Mutational analysis of a minibinder against a bacterial HTH arsR-type domain-containing protein

The target is a bacterial HTH arsR-type domain-containing protein.

Target sequence: MQLEEVAKALKELGHPTRLFIFKHLVKAGEQGLPVGDLQKQLGIPASTLSHHISALVSVGLVKQNRESRTLMCVSQYEILEAIIEFLREECCVNSKK

Starting binder sequence: GNEEEEEGGYVVRVRPLEDRWVEGVLSQRGRELVRIRAQMPPDDSEEEALANPEYLITFIENGFALKADEIAERYPDVDLSEIEFVYIPQQ

The two are predicted to dock like this:
Amino acid sequence: MQLEEVAKALKELGHPTRLFIFKHLVKAGEQGLPVGDLQKQLGIPASTLSHHISALVSVGLVKQNRESRTLMCVSQYEILEAIIEFLREECCVNSKK
Amino acid sequence: GNEEEEEGGYVVRVRPLEDRWVEGVLSQRGRELVRIRAQMPPDDSEEEALANPEYLITFIENGFALKADEIAERYPDVDLSEIEFVYIPQQ
């Protein structure tokens, strides 16, 4: 990932509500959660949830799949791993004095 | 026996309105079925989000999904996977 992509993803994940949403989806695993069930668990207004999910989707941290009348939300763990790798790579290459 | 009839043609047209309102209009072959309006909450990134068609489509898509049971009561044949979401710029 490029610096600008990582920065944008971290900015969006840095909001408490979006972080909480992401953690719920991580706990759900590959199955994910319907957006309606996520709303019930979080107890936030529909437009607020829609905004936060749209932000997470826009940076690739969440993917949505339409299944009949249901919109499933799934965390993209590989994107999280890429962000972590960007932050860790080249650790300490200029250190050791 | 409906191989000759077209039942699809569901489209949601997404457009921004004033004051962070966003509108989605579900139609089938030009006939309006459902209209939703939702106000995006204030956010540091709101200017960027309101300028991003893909963001606005996702915002409205989630709005329709959160109303799916209500929509199904009136229009039981509507299936989210069959809807085409399109962005309409505000002129």

All structures and binding effects are computed rather than measured, and reflect how a structure prediction model judges each interface.

1. The design F59->N + F85->L is predicted to bind more weakly than the starting binder. In binder helix 3, F59 lies against target S47, S50 and H51, whereas the smaller, polar asparagine packs only against S50, keeping the backbone hydrogen bond to S54. In strand 4, leucine gives up the contact that F85 makes with target R66. Both mutations remove an aromatic surface, so their effects cannot be separated here.

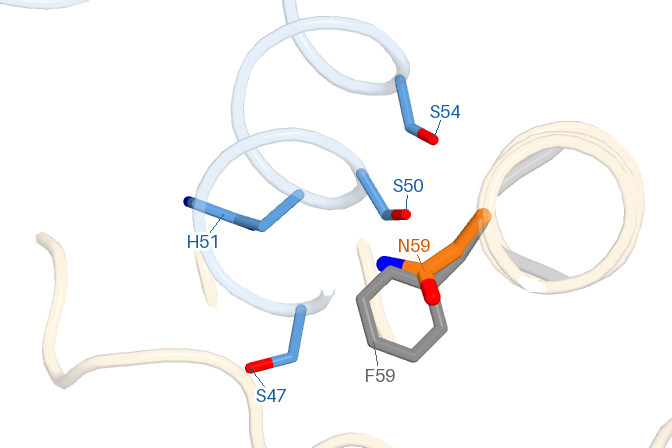
F59->N near target S47, S50, H51 and S54, with the old side chain in gray, the new one in orange and target residues in blue. In every panel, a dashed line is a polar contact in that particular model; only those that persist from model to model count as bonds in the text.

2. L80->I leaves predicted binding about the same. This binder loop residue hydrogen-bonds through its backbone to target R66 and S68. Isoleucine preserves those bonds and the packing against R66 and R69, but no longer touches T70. The shared backbone interactions probably explain the tolerance, and the starting binder remains the current lead.

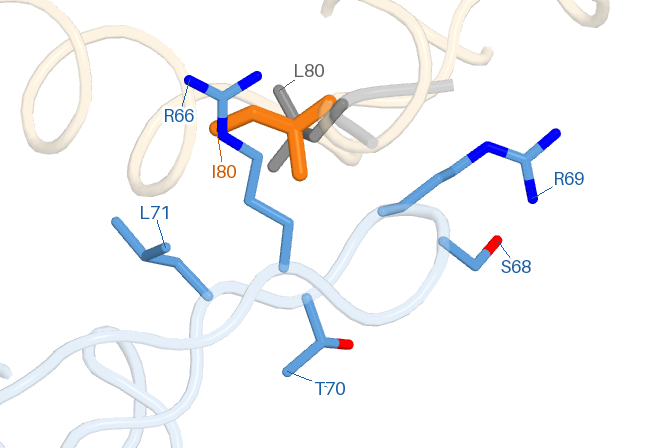
L80->I beside target R66, S68, R69, T70 and L71.

3. A68->M + E84->N is computed to be favorable, and this design becomes the current lead. Binder position 68, in helix 3, packs against target R69 before and after, and the longer methionine may cover more of the arginine's aliphatic stem. Position 84, in strand 4, has no persistent target contact in either form, although the mutation removes a negative charge. Binder L80 also shifts from target T70 to L71. Neither mutation can be credited alone.

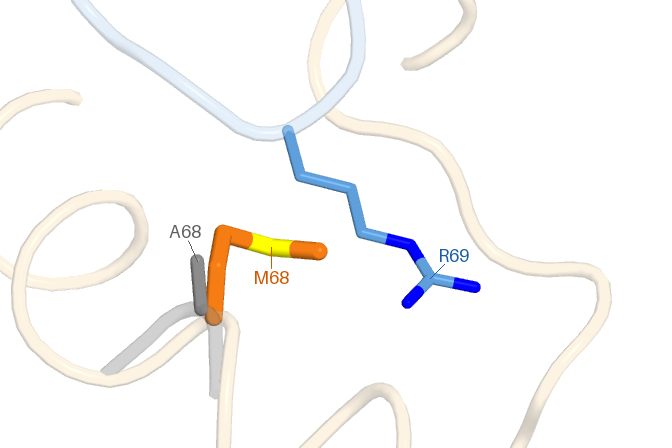
A68->M next to target R69.

4. With Y55->Q, the binder is predicted to bind more tightly, and the mutation is carried forward into the current lead. The helix 3 tyrosine hydrogen-bonds to target H51 and packs against S54 and A55. Glutamine instead hydrogen-bonds to target S54 and rests against S54 and S58, suggesting that a flexible amide suits this serine-rich helix face. Elsewhere, binder D44 gains a salt bridge to target R18, which may contribute, while binder E48 moves close to the like-charged target E12.

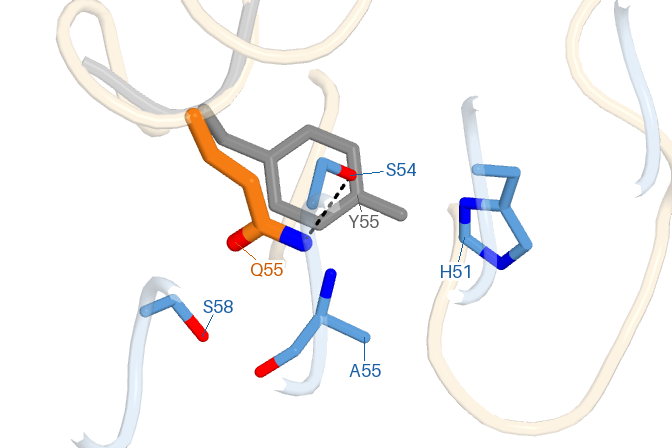
Y55->Q with target H51, S54, A55 and S58.

5. L66->G is computed to be strongly unfavorable. The leucine, in binder helix 3, packs against target V35, Q39 and A46, and glycine makes no lasting contact with any of them. Removing the side chain probably leaves this largely nonpolar patch uncovered, and glycine may also destabilize the helix. Binder P76, D79 and L80 lose contacts with target R69, S68 and R66, respectively.

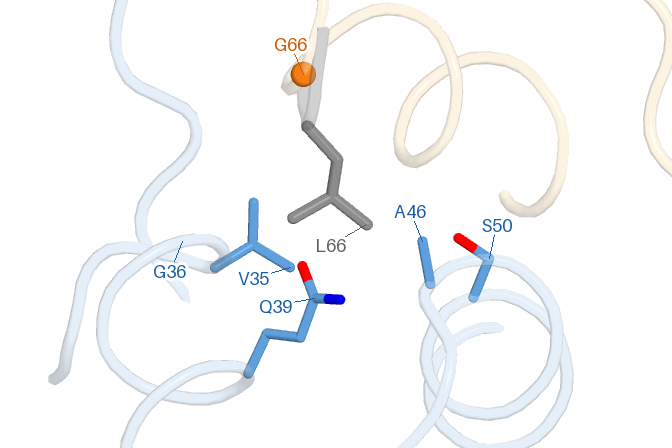
L66->G among target V35, G36, Q39, A46 and S50.

6. Predicted binding is much weaker for Q39->Y + T58->W. Binder Q39, in strand 3, makes a backbone hydrogen bond to target S47, which the tyrosine only grazes. In helix 3, tryptophan keeps the threonine's packing against target S54 and V57 and extends to S58, while binder Q55 loses its own contact with that serine. Crowding by the large indole is plausible, but either mutation could be responsible.

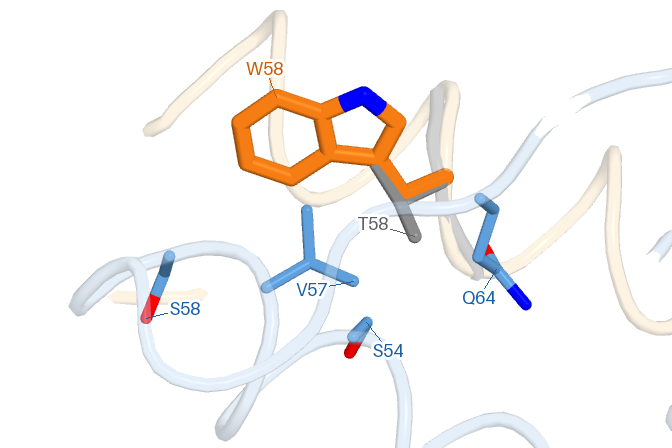
T58->W with target S54, V57, S58 and Q64.

7. S45->G + L66->V is predicted to bind more weakly than the current lead. Glycine in the binder loop removes the serine's hydrogen bond to target E12, and nearby D43 loses its salt bridge to target R18. Valine at binder position 66 makes only marginal contact with target V35 and none with Q39 or A46. Together with design 5, this suggests that the patch needs leucine's reach, although the loop mutation may share in the loss.

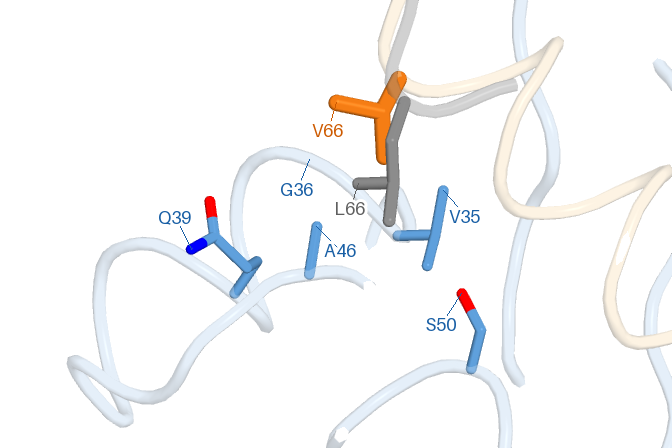
L66->V among target V35, G36, Q39, A46 and S50.

8. S45->Y + I83->W has little computed effect, and the current lead is unchanged. Tyrosine trades the serine's hydrogen bond with target E12 for packing against K11, while binder D44 loses its salt bridge to target R18. Loop position 83 holds target R66 through a backbone hydrogen bond, which tryptophan retains. The added bulk appears to be accommodated without net benefit.

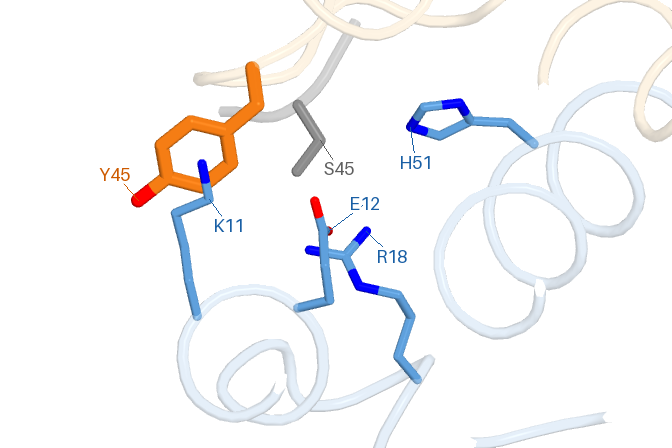
S45->Y near target K11, E12, R18 and H51.

9. For M40->L + F59->N, predicted binding is comparable to that of the current lead. Leucine in the binder loop packs against target H51, as methionine does. N59 again keeps its packing with target S50 and loses S47 and H51, so the phenylalanine ring seems dispensable in this setting. That points toward F85->L as a cause of the loss in design 1, but the background and accompanying mutation both differ, leaving the attribution uncertain.

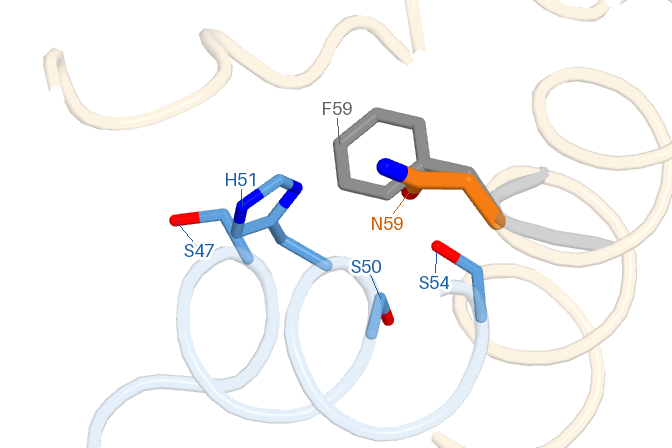
F59->N with target S47, S50, H51 and S54.

10. D79->N is computed to be roughly neutral. The aspartate in this binder loop rests against target S68, and asparagine keeps that contact while adding hydrogen bonds to S68 and R69. Such bonds may be worth little if they merely replace bonds to water, or may be offset by the loss of negative charge near an arginine.

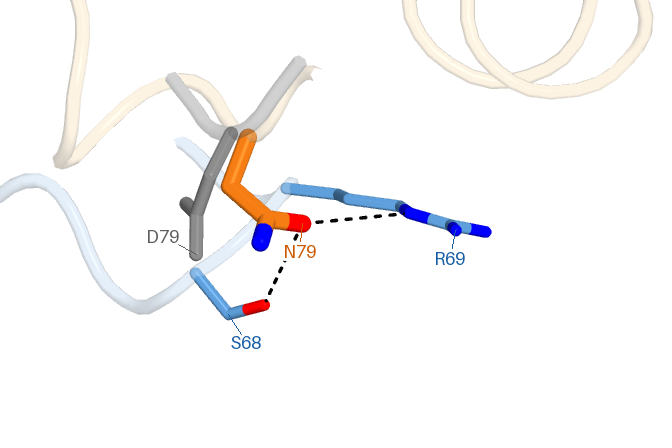
D79->N beside target S68 and R69.

11. E61->Q makes no appreciable difference to predicted binding. The helix 3 glutamate forms a salt bridge with target R66 and packs against L71. Glutamine, similar in size but uncharged, hydrogen-bonds to R66 and packs against both residues. A negative charge therefore seems unnecessary at this position.

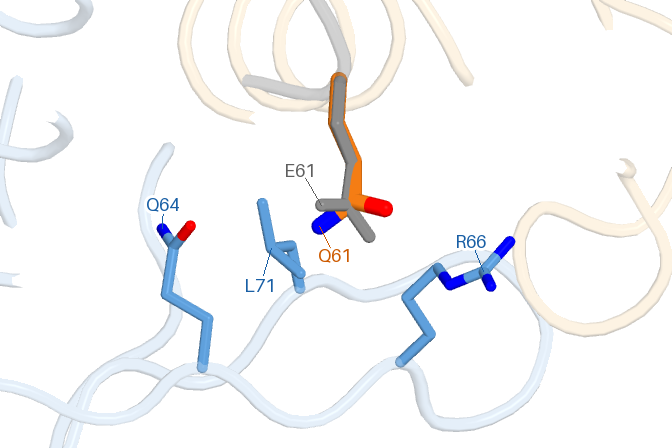
E61->Q with target Q64, R66 and L71.

12. The design D44->Y + V78->I is predicted to bind about as tightly as the current lead. Binder D44 makes a salt bridge to target R18 and a backbone hydrogen bond to K11. Tyrosine replaces these with a hydrogen bond to target E12 and packing against E12 and H51, which may compensate. In a separate binder loop, valine and isoleucine at position 78 both only brush target R69.

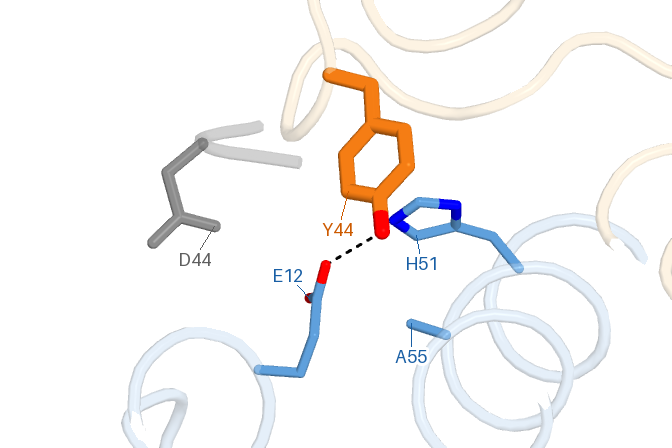
D44->Y near target E12, H51 and A55, with the old binder superimposed on the new pose.

13. A large loss of predicted binding follows E46->R + E48->W, both in binder helix 2. E46 has only a glancing contact with target H51, whereas arginine forms a salt bridge with E12. Tryptophan at position 48 abandons the salt bridge to target K8 and lies against S58 instead. Binder Q39, M40 and P41 lose contacts with target S47, H51 and T48, respectively, suggesting a displacement of this segment that the new interactions do not repay.

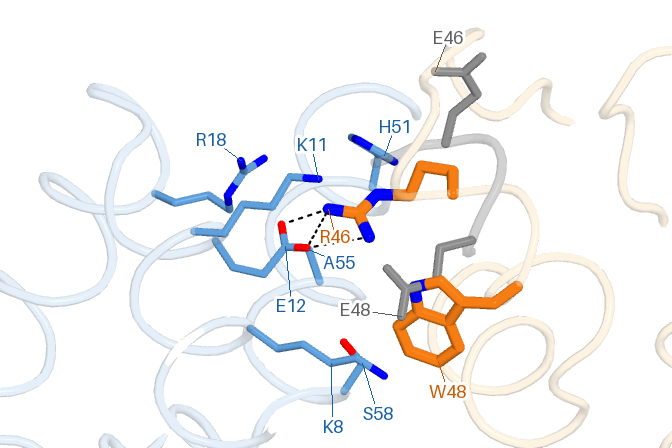
E46->R + E48->W with target K8, K11, E12, R18, H51, A55 and S58.

14. E48->W alone is computed to be unfavorable. Here the tryptophan finds no stable partner on the target. It removes the like-charge approach to target E12 but also the salt bridge to K8, which appears to matter more. The loss is smaller than in design 13, implying that E46->R adds to the penalty when the two are combined.

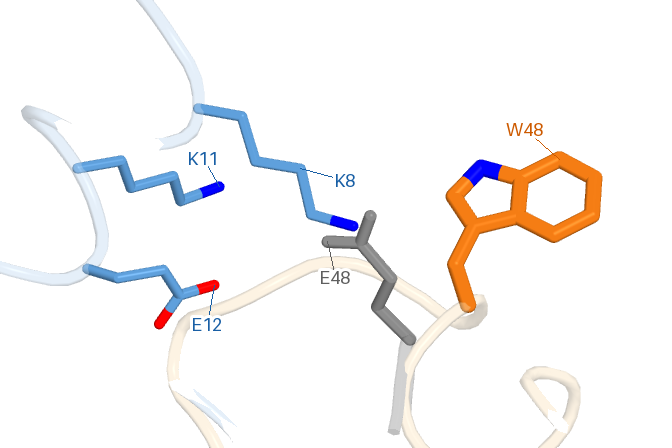
E48->W near target K8, K11 and E12.

15. Predicted binding is essentially unchanged by E61->W. The binder gives up the glutamate's salt bridge to target R66 and its contact with L71, while tryptophan packs against R66 and hydrogen-bonds to Q64. As with glutamine in design 11, another way of engaging the arginine seems to serve about equally well.

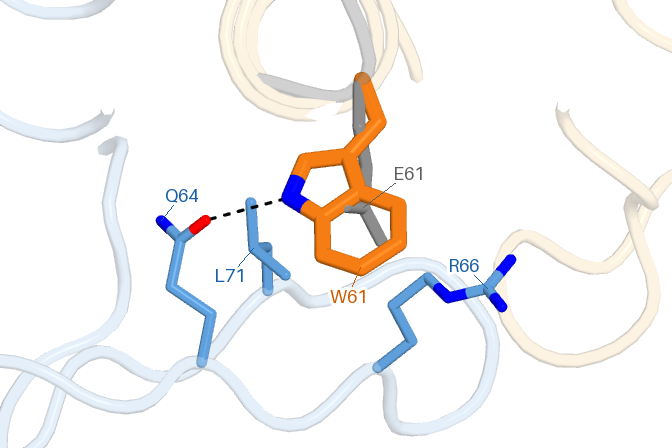
E61->W with target Q64, R66 and L71.

16. D44->Y alone is computed to be about neutral, so the current lead stands. As in design 12, the tyrosine hydrogen-bonds to target E12 and packs against E12 and H51, replacing the aspartate's bonds to K11 and R18. Binder S45 loses its own hydrogen bond to E12. The matching outcomes suggest an even exchange at position 44 and little contribution from V78->I.

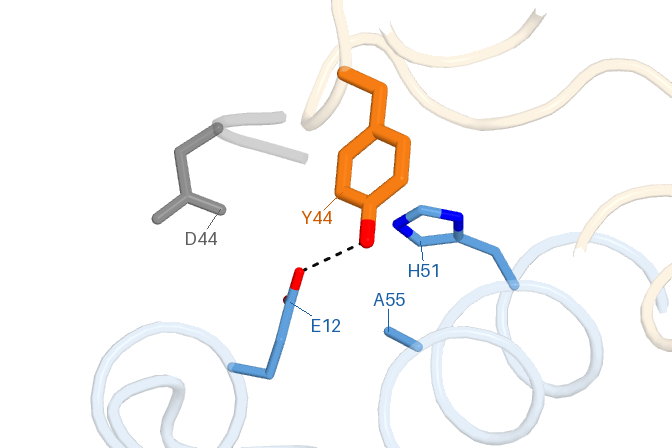
D44->Y near target E12, H51 and A55, with the previous binder overlaid on the new pose.

The best design overall is design 4, which carries Y55->Q + A68->M + E84->N. It is predicted to bind much more tightly than the starting binder, and its interface is modelled with confidence.

Final binder sequence: GNEEEEEGGYVVRVRPLEDRWVEGVLSQRGRELVRIRAQMPPDDSEEEALANPEQLITFIENGFALKMDEIAERYPDVDLSEINFVYIPQQ

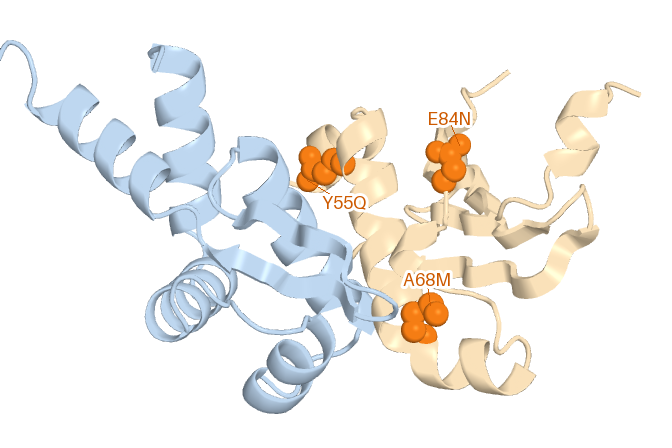
The final complex, with the target in pale blue, the binder in pale orange and side chains that differ from the start as orange spheres.

The predictions favor a binder that lays helix 3 across the target, with a leucine-sized hydrophobic residue at position 66 covering target V35, Q39 and A46. Along the same helix, they favor glutamine over tyrosine at position 55, facing target S54 and S58, and the combination of M68, against target R69, with N84. On one flank, an acidic residue at binder position 48 pairs with target K8, while P41 and D43 engage target H51. On the other, the binder backbone at positions 76, 80, 81 and 83 hydrogen-bonds to target R66, S68 and R69, with F85 packing against R66.

The predictions disfavor shortening L66 or replacing E48 with tryptophan, especially alongside E46->R. They also disfavor the pairs Q39->Y + T58->W and F59->N + F85->L, although individual contributions remain unresolved. Binder positions 44, 61, 79 and 80 accept the substitutions tested without computed gain, so an extra hydrogen bond or a larger side chain does not by itself promise tighter predicted binding.